A proline, set in a loop directly after a cysteine, offers its rigid, nonpolar ring at the surface of a bacterial ferredoxin, the target of the nanobody examined here. All structures and binding effects described below are computed, and none has been measured.

Target sequence: MKRLEAVRMEQCIGCHSCSLACARLVHKKLSWNTAGIRISSAGGLTTGFEARLCVACDPAPCAEVCPTQALKQRKGGGVIVKHDKCIKCGKCAEVCPVDAIYYETESDLPYLCIHCGRCVPFCPHNCIELREIPTHEEE

Starting nanobody: QVQLQESGGGLVQAGGSLRLSCKASGIHIHNYFMTWYRQAPGKERELVALIKSNGHEYTVDSVKGRFTISRDNVQNTVYLEMNNLKPEDTAVYYCNALDLRYRRHYWGQGTQVTVSS

A model of the two together, with the target as the first chain:
Amino acid sequence: MKRLEAVRMEQCIGCHSCSLACARLVHKKLSWNTAGIRISSAGGLTTGFEARLCVACDPAPCAEVCPTQALKQRKGGGVIVKHDKCIKCGKCAEVCPVDAIYYETESDLPYLCIHCGRCVPFCPHNCIELREIPTHEEE
Amino acid sequence: QVQLQESGGGLVQAGGSLRLSCKASGIHIHNYFMTWYRQAPGKERELVALIKSNGHEYTVDSVKGRFTISRDNVQNTVYLEMNNLKPEDTAVYYCNALDLRYRRHYWGQGTQVTVSS
């Protein structure tokens, strides 16, 4: 399985094109409130940006705590999202290890990266990629 | 090598208490997402409690108020304090550590908890 990874964030200019592409292409929305990838200032001793997105857990805590299977464990990592089953309980966002499940304020529905890669061509500085999920630690 | 060793299981009467321990070696648990799972005979494994690297704790509704997860970074050990135990809590309890950088899960061998009525 491949996942979206933020691999060259030192080159990120904070344009949010990745988030807008996610919202538009995956969820057909004009704002990034449904985007699974979010960009924020890194702060601290360096100026720069961080990307926050799902890490494709297996087992996925968000699926484990979902009472209706609106988030269901995907084979090889991550989850399948079925918004029509969601009872809007918020438990998935609470247990996310990277805090990358975003409840959209008007619908009260959870949004997260599904690792489709449709945002990748929209980064002008090639900061994000689909990469194979490693099966063991690499040095 | 990374190892997780659960201990503290056993036989207890309903209403009793147990404290499970998960001692880690080969990792520093404060950098990890630590979870307790359980599996009863004939059932799928289910999440019980977790503690994030930032210290945030979560327990599932069926054990909320009865079970508490905690960690001791000096002893490199995660605990599950189980109070007011019920027969439905009978299961093998497993410790899990998640390395978020590589998405590598480490599992212990499990410890049996049996609650008699």
């Amino acid at each position: 399985m491949k996942r979206l990874e933020a691999v060259r964030m030192e080159q990120c200019i904070g344009c949010h094109s990745c988030s807008l592409a996610c919202a538009r292409l995956v969820h057909k929305k004009l704002s990034w409130n449904t985007a699974g990838i979010r960009i924020s200032s890194a702060g601290g001793l360096t100026t720069g940006f961080e990307a926050r997105l799902c890490v494709a857990c297996d087992p996925a805590p968000c699926a484990e705590v979902c009472p209706t299977q609106a988030l269901k464990q995907r084979k090889g990592g991550g989850v399948i999202v079925k918004h029509d089953k969601c009872i809007k309980c918020g438990k998935c966002a609470e247990v996310c290890p990277v805090d990358a499940i975003y409840y959209e304020t008007e619908s009260d529905l959870p949004y997260l990266c599904i690792h489709c890669g449709r945002c990748v061509p929209f980064c002008p500085h090639n900061c994000i990629e689909l990469r194979e999920i490693p099966t063991h630690e690499e040095e | 090598q990374v190892q997780l060793q659960e201990s503290g299981g056993g036989l207890v009467q309903a209403g009793g208490s147990l404290r499970l321990s998960c001692k880690a070696s080969g990792i520093h648990i404060h950098n990890y997402f630590m979870t307790w799972y359980r599996q009863a005979p004939g059932k799928e494994r289910e999440l019980v409690a977790l503690i994030k690297s930032n210290g945030h704790e979560y327990t599932v509704d069926s054990v909320k108020g009865r079970f508490t997860i905690s960690r001791d970074n000096v002893q490199n050990t995660v605990y599950l304090e189980m109070n007011n135990l019920k027969p439905e809590d009978t299961a093998v309890y497993y410790c899990n550590a998640l390395d978020l950088r590589y998405r590598r899960h480490y599992w212990g061998q499990g410890t049996q908890v049996t609650v008699s009525s």

Residues are numbered sequentially along each chain, not by an antibody scheme. The proline is the target's Pro97, initially touched by the binder's Phe33, Leu98 and Leu100. Each trial alters the reference, the best design so far, and is compared with it. Changes always denote binder residues.

The first trial, Y58L+L98I, is predicted to impair binding. In the reference, Tyr58 of CDR2 lies against the target's Val65, Glu94 and Val95, and Leu98 of CDR3 against Pro97. The variant has no reliable pose, so neither change can be singled out.

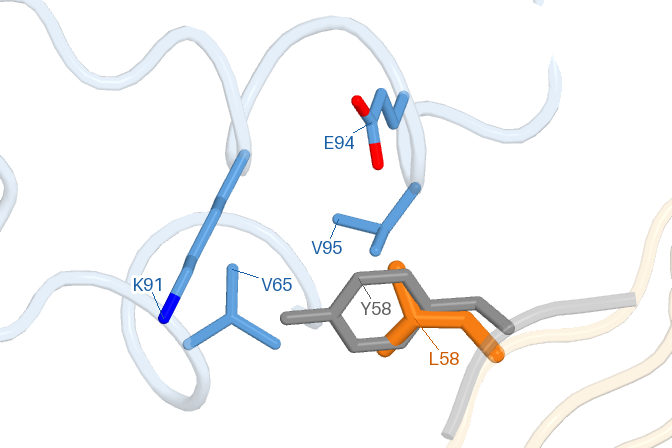
Y58L beside the target's Val65, Glu94 and Val95, with the old side chain gray, the new one orange and target residues blue. Only one of the repeated predictions is pictured each time, with dashes for its possible hydrogen bonds; some don't hold up in repeat predictions, and the text doesn't count them.

Y58R+L98N is also expected to give a weaker binder. Arg58 hydrogen bonds to the backbone of the target's Glu94 but leaves both valines, while Asn98 loses Pro97. Polar side chains probably make poor covers for these nonpolar surfaces.

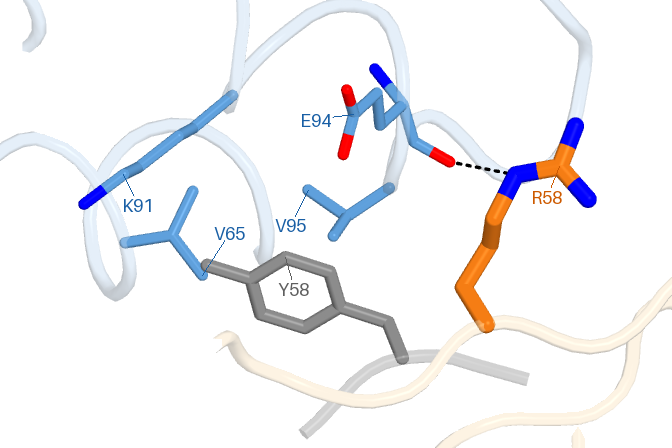
Y58R with the target's Val65, Lys91, Glu94 and Val95.

With Y102H+Y106F, predicted binding is about the same. Neither CDR3 position touches the target steadily before or after, which may explain the tolerance. The starting design remains the reference.

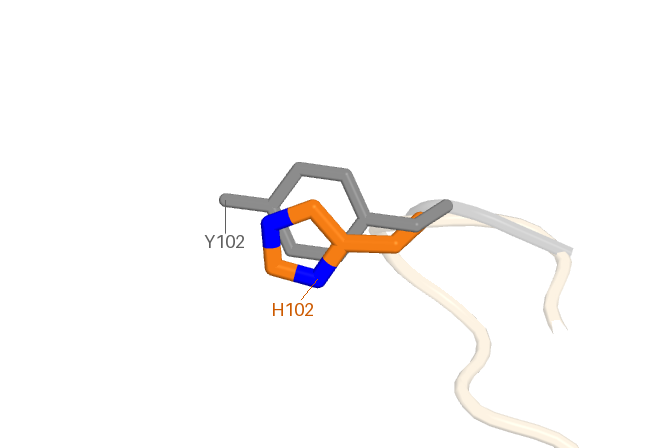
Y102H, with the old binder laid onto the new pose and no target residue near enough to draw.

L100D+R103I likewise brings no appreciable predicted change. In CDR3, Asp100 gives up the target's Pro97. Ile103 removes a positive charge near the target's Arg3 and touches Pro134, but forfeits a hydrogen bond to the Ala56 backbone. The binder's Tyr102 meanwhile settles on Val55 and Val98, so gains and losses may cancel. The pair is not kept.

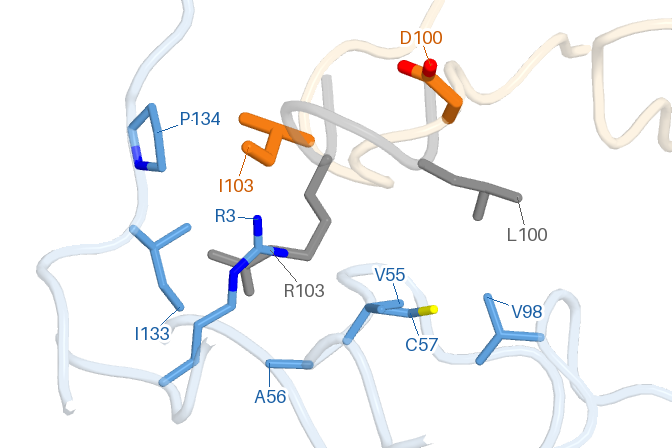
R103I+L100D near the target's Arg3, Val55, Ala56, Pro97 and Pro134.

For F33D+Y102F the result is a predicted loss, and no dependable pose emerges. Phe33 of CDR1 had rested on the target's Pro61 and Pro97, whereas Tyr102 had no steady partner. A carboxylate between proline rings is the likelier cause, although it is not tested alone.

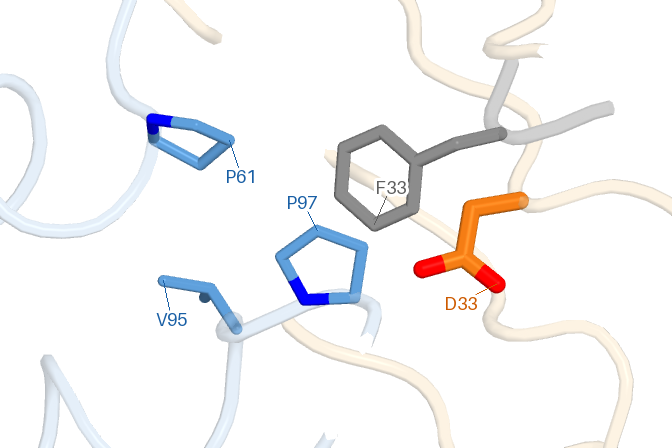
F33D with the target's Pro61, Val95 and Pro97.

H105Y is predicted to improve binding and becomes the reference. Like the histidine, this CDR3 tyrosine lies on the target's Asp58 and Pro59 and hydrogen bonds to the Asp58 backbone. The unchanged partners do not explain the gain, though a larger ring may cover the proline better.

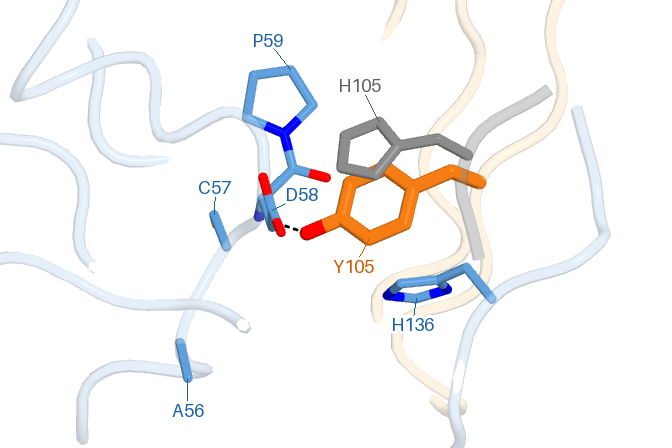
H105Y beside the target's Asp58 and Pro59.

Y58R alone produces a large predicted loss. The aromatic ring that spanned the target's Val65, Glu94 and Val95 is gone, and the complex cannot be placed with confidence. A positive charge near Glu94 apparently cannot replace that broad contact.

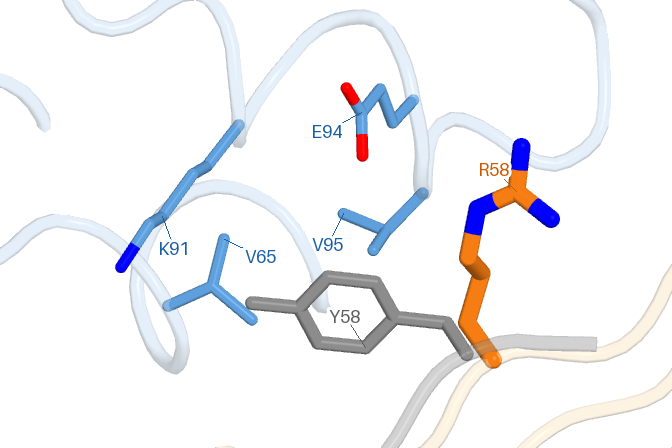
Y58R next to the target's Val65, Glu94 and Val95.

The F33S+L98H variant is expected to be a weaker binder. Ser33 leaves the target's Pro61 and only grazes Pro97, while His98 moves from Pro97 to Cys57. The binder's Leu50 also shifts from Val95 to Pro61. Uncovering Pro97 from both positions plausibly accounts for the loss.

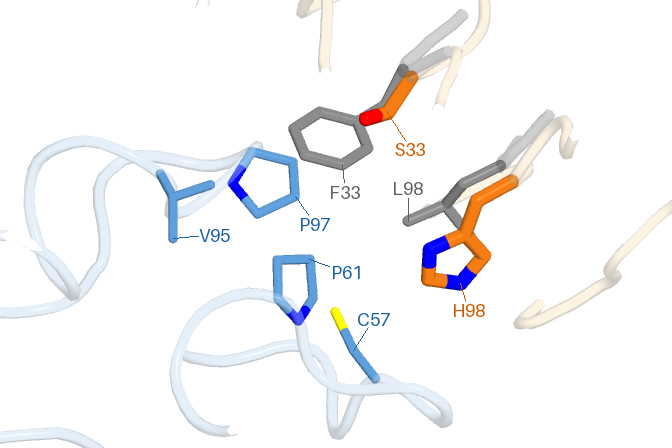
F33S+L98H among the target's Cys57, Pro61, Val95 and Pro97.

F33S+S53E is predicted to impair binding too. Serine again scarcely reaches the target's Pro97, and the binder's His56 loses its hydrogen bond to Glu94. Position 53 of CDR2 has no steady contact as either residue. Suspicion falls on the missing ring, although the added charge could contribute.

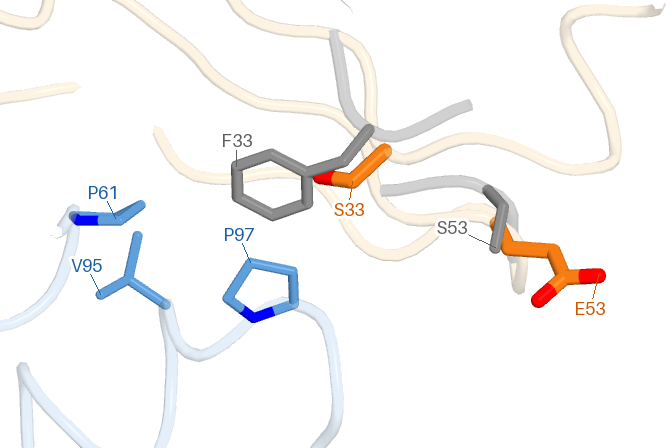
F33S+S53E near the target's Pro61, Val95 and Pro97.

A predicted loss follows Y58F+L98H. Phe58 retains all the tyrosine's packing partners, but His98 exchanges the target's Pro97 for faint contact with Cys57 and Asp58, and the binder's His56 disengages from Glu94. Either the lost leucine or the lost hydroxyl could be responsible.

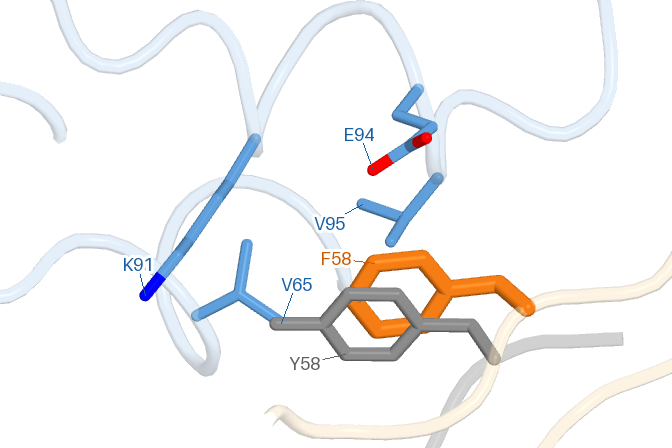
Y58F against the target's Val65, Glu94 and Val95.

F33W+Y58F is expected to make a much weaker binder. No trustworthy pose remains to show either ring on its former partners. Tryptophan may be too bulky for the space between the target's Pro61 and Pro97, but its effect cannot be separated from that of Phe58.

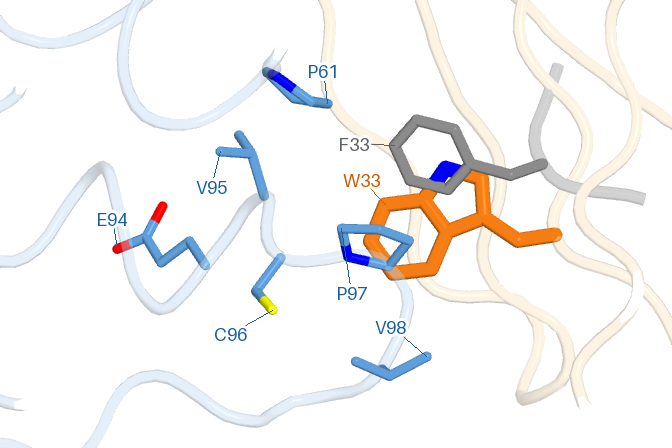
F33W with the target's Pro61, Val95 and Pro97.

R104N leaves predicted binding essentially level and is not adopted. This CDR3 position trades a salt bridge with the target's Glu138 for contact with His136. Ion pairs near a chain end are often exposed and mobile, which may make this one dispensable.

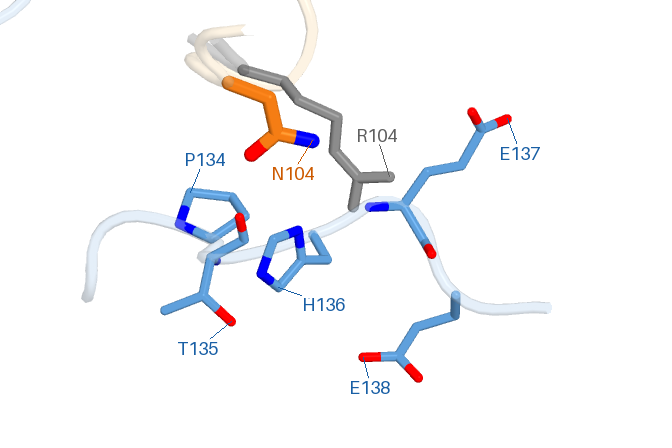
R104N beside the target's His136 and Glu138.

F33Y+L100T yields a predicted gain and becomes the new reference. Tyr33 keeps the target's Pro61 and Pro97, reaches Val95 and hydrogen bonds to its backbone. Thr100 retains Val98 but releases Pro97. Elsewhere, the binder's Tyr105 adds a hydrogen bond to the Pro59 backbone, and its Arg103 leaves the similarly charged Arg3. The new hydroxyl is an attractive explanation, but the credit belongs to the pair.

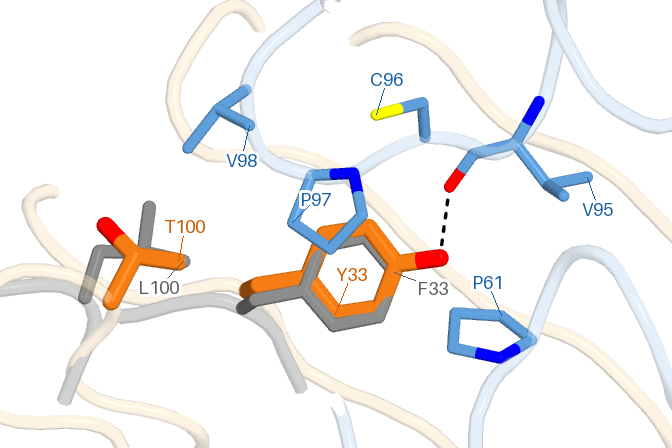
F33Y+L100T with the target's Pro61, Val95, Pro97 and Val98.

Y33I is predicted to impair binding severely. Isoleucine touches only the target's Pro97, abandoning Pro61, Val95 and the backbone hydrogen bond. The binder's Leu50 and Lys52 also slip off Val95. Hydrophobicity alone thus seems insufficient here without the reach and flat shape of the ring.

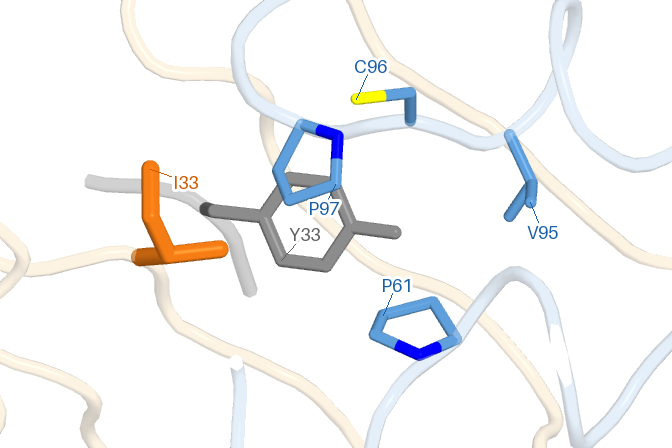
Y33I with the target's Pro61, Val95 and Pro97.

R104K has little predicted effect, and the reference stands. The arginine, now paired with the target's terminal Glu139, gives way to a lysine that hardly meets it. Once more, a salt bridge to the tail appears to matter little.

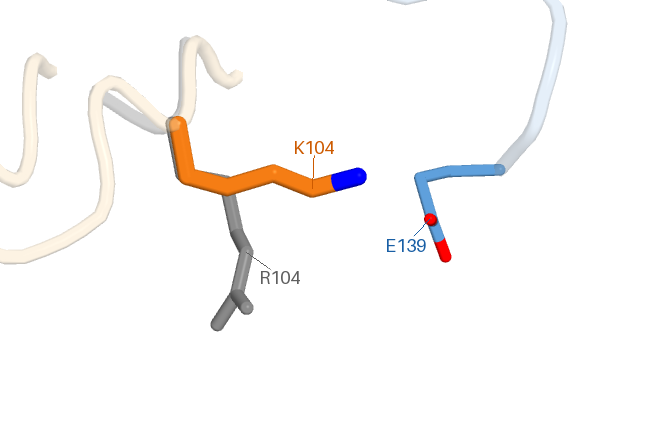
R104K near the target's Glu139.

E57I+Y105H is expected to give a weaker binder. Position 57 of CDR2 only brushes the target's Glu94 in either form. His105 still rests on Pro59 but loses the packing on Asp58 and the hydrogen bonds to both backbones. Given the earlier gain from tyrosine, the reversion is the probable cause.

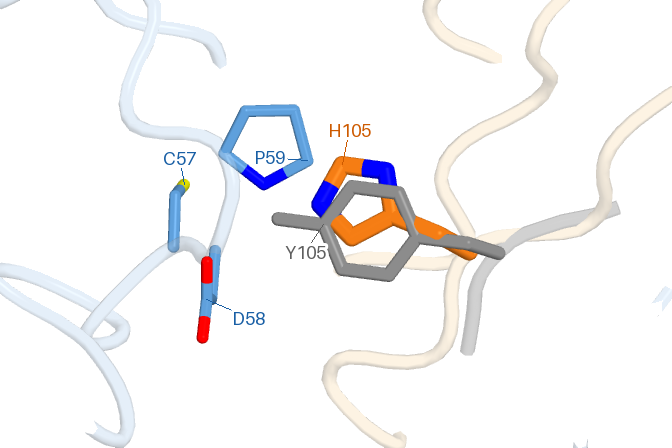
Y105H beside the target's Cys57, Asp58 and Pro59.

R101K is predicted to be roughly neutral and is not retained. Both CDR3 side chains are positive and merely skim the target's Arg3, so little changes at the interface.

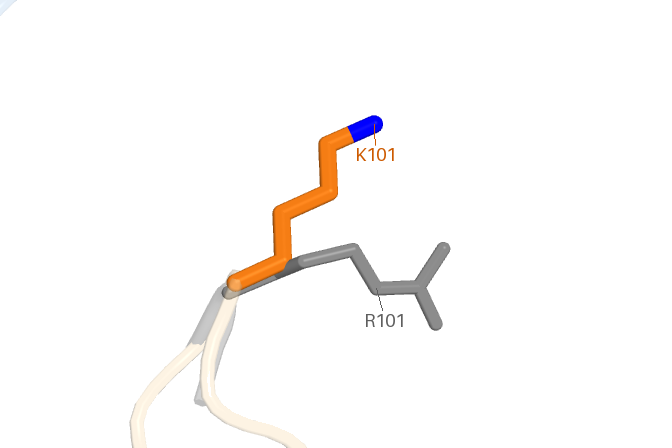
R101K, with no target residue close enough to be shown.

The best design overall carries H105Y+F33Y+L100T. It is expected to be a much stronger binder than the starting nanobody, although its modelled interface is only moderately confident.

Final nanobody: QVQLQESGGGLVQAGGSLRLSCKASGIHIHNYYMTWYRQAPGKERELVALIKSNGHEYTVDSVKGRFTISRDNVQNTVYLEMNNLKPEDTAVYYCNALDTRYRRYYWGQGTQVTVSS

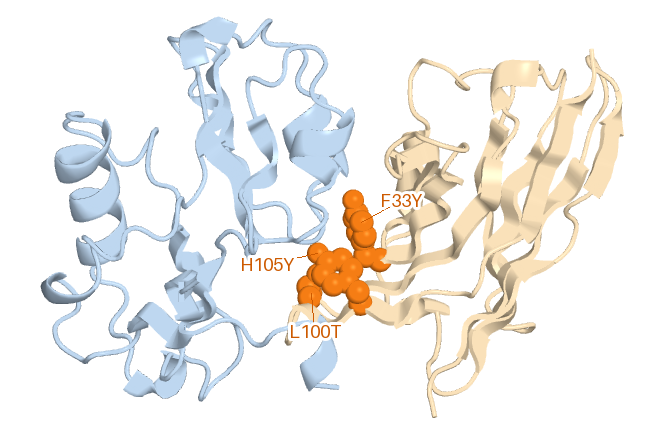
The final complex, with the target pale blue, the binder pale orange and side chains that differ from the start as orange spheres.

The predictions favor a binder that covers this target's prolines and valines with aromatic rings and bonds to the adjacent backbone. Tyrosine suits binder position 33, across Pro61, Val95 and Pro97; position 58, over Val65, Glu94 and Val95; and position 105, on Asp58 and Pro59. Leucine at 98, against Pro97, is best retained, though it is never varied alone, and threonine at 100 is favored in company with Tyr33. The binder's Lys52, His56 and Asp61 supply untested polar contacts with the target's Asp99, Glu94 and Lys91, respectively. Binder positions 101, 102, 104 and 106 appear tolerant of the replacements tried. The changes to avoid are arginine at 58, isoleucine at 33 and histidine at 105, and, on the evidence of paired changes only, serine, aspartate or tryptophan at 33 and leucine or phenylalanine at 58.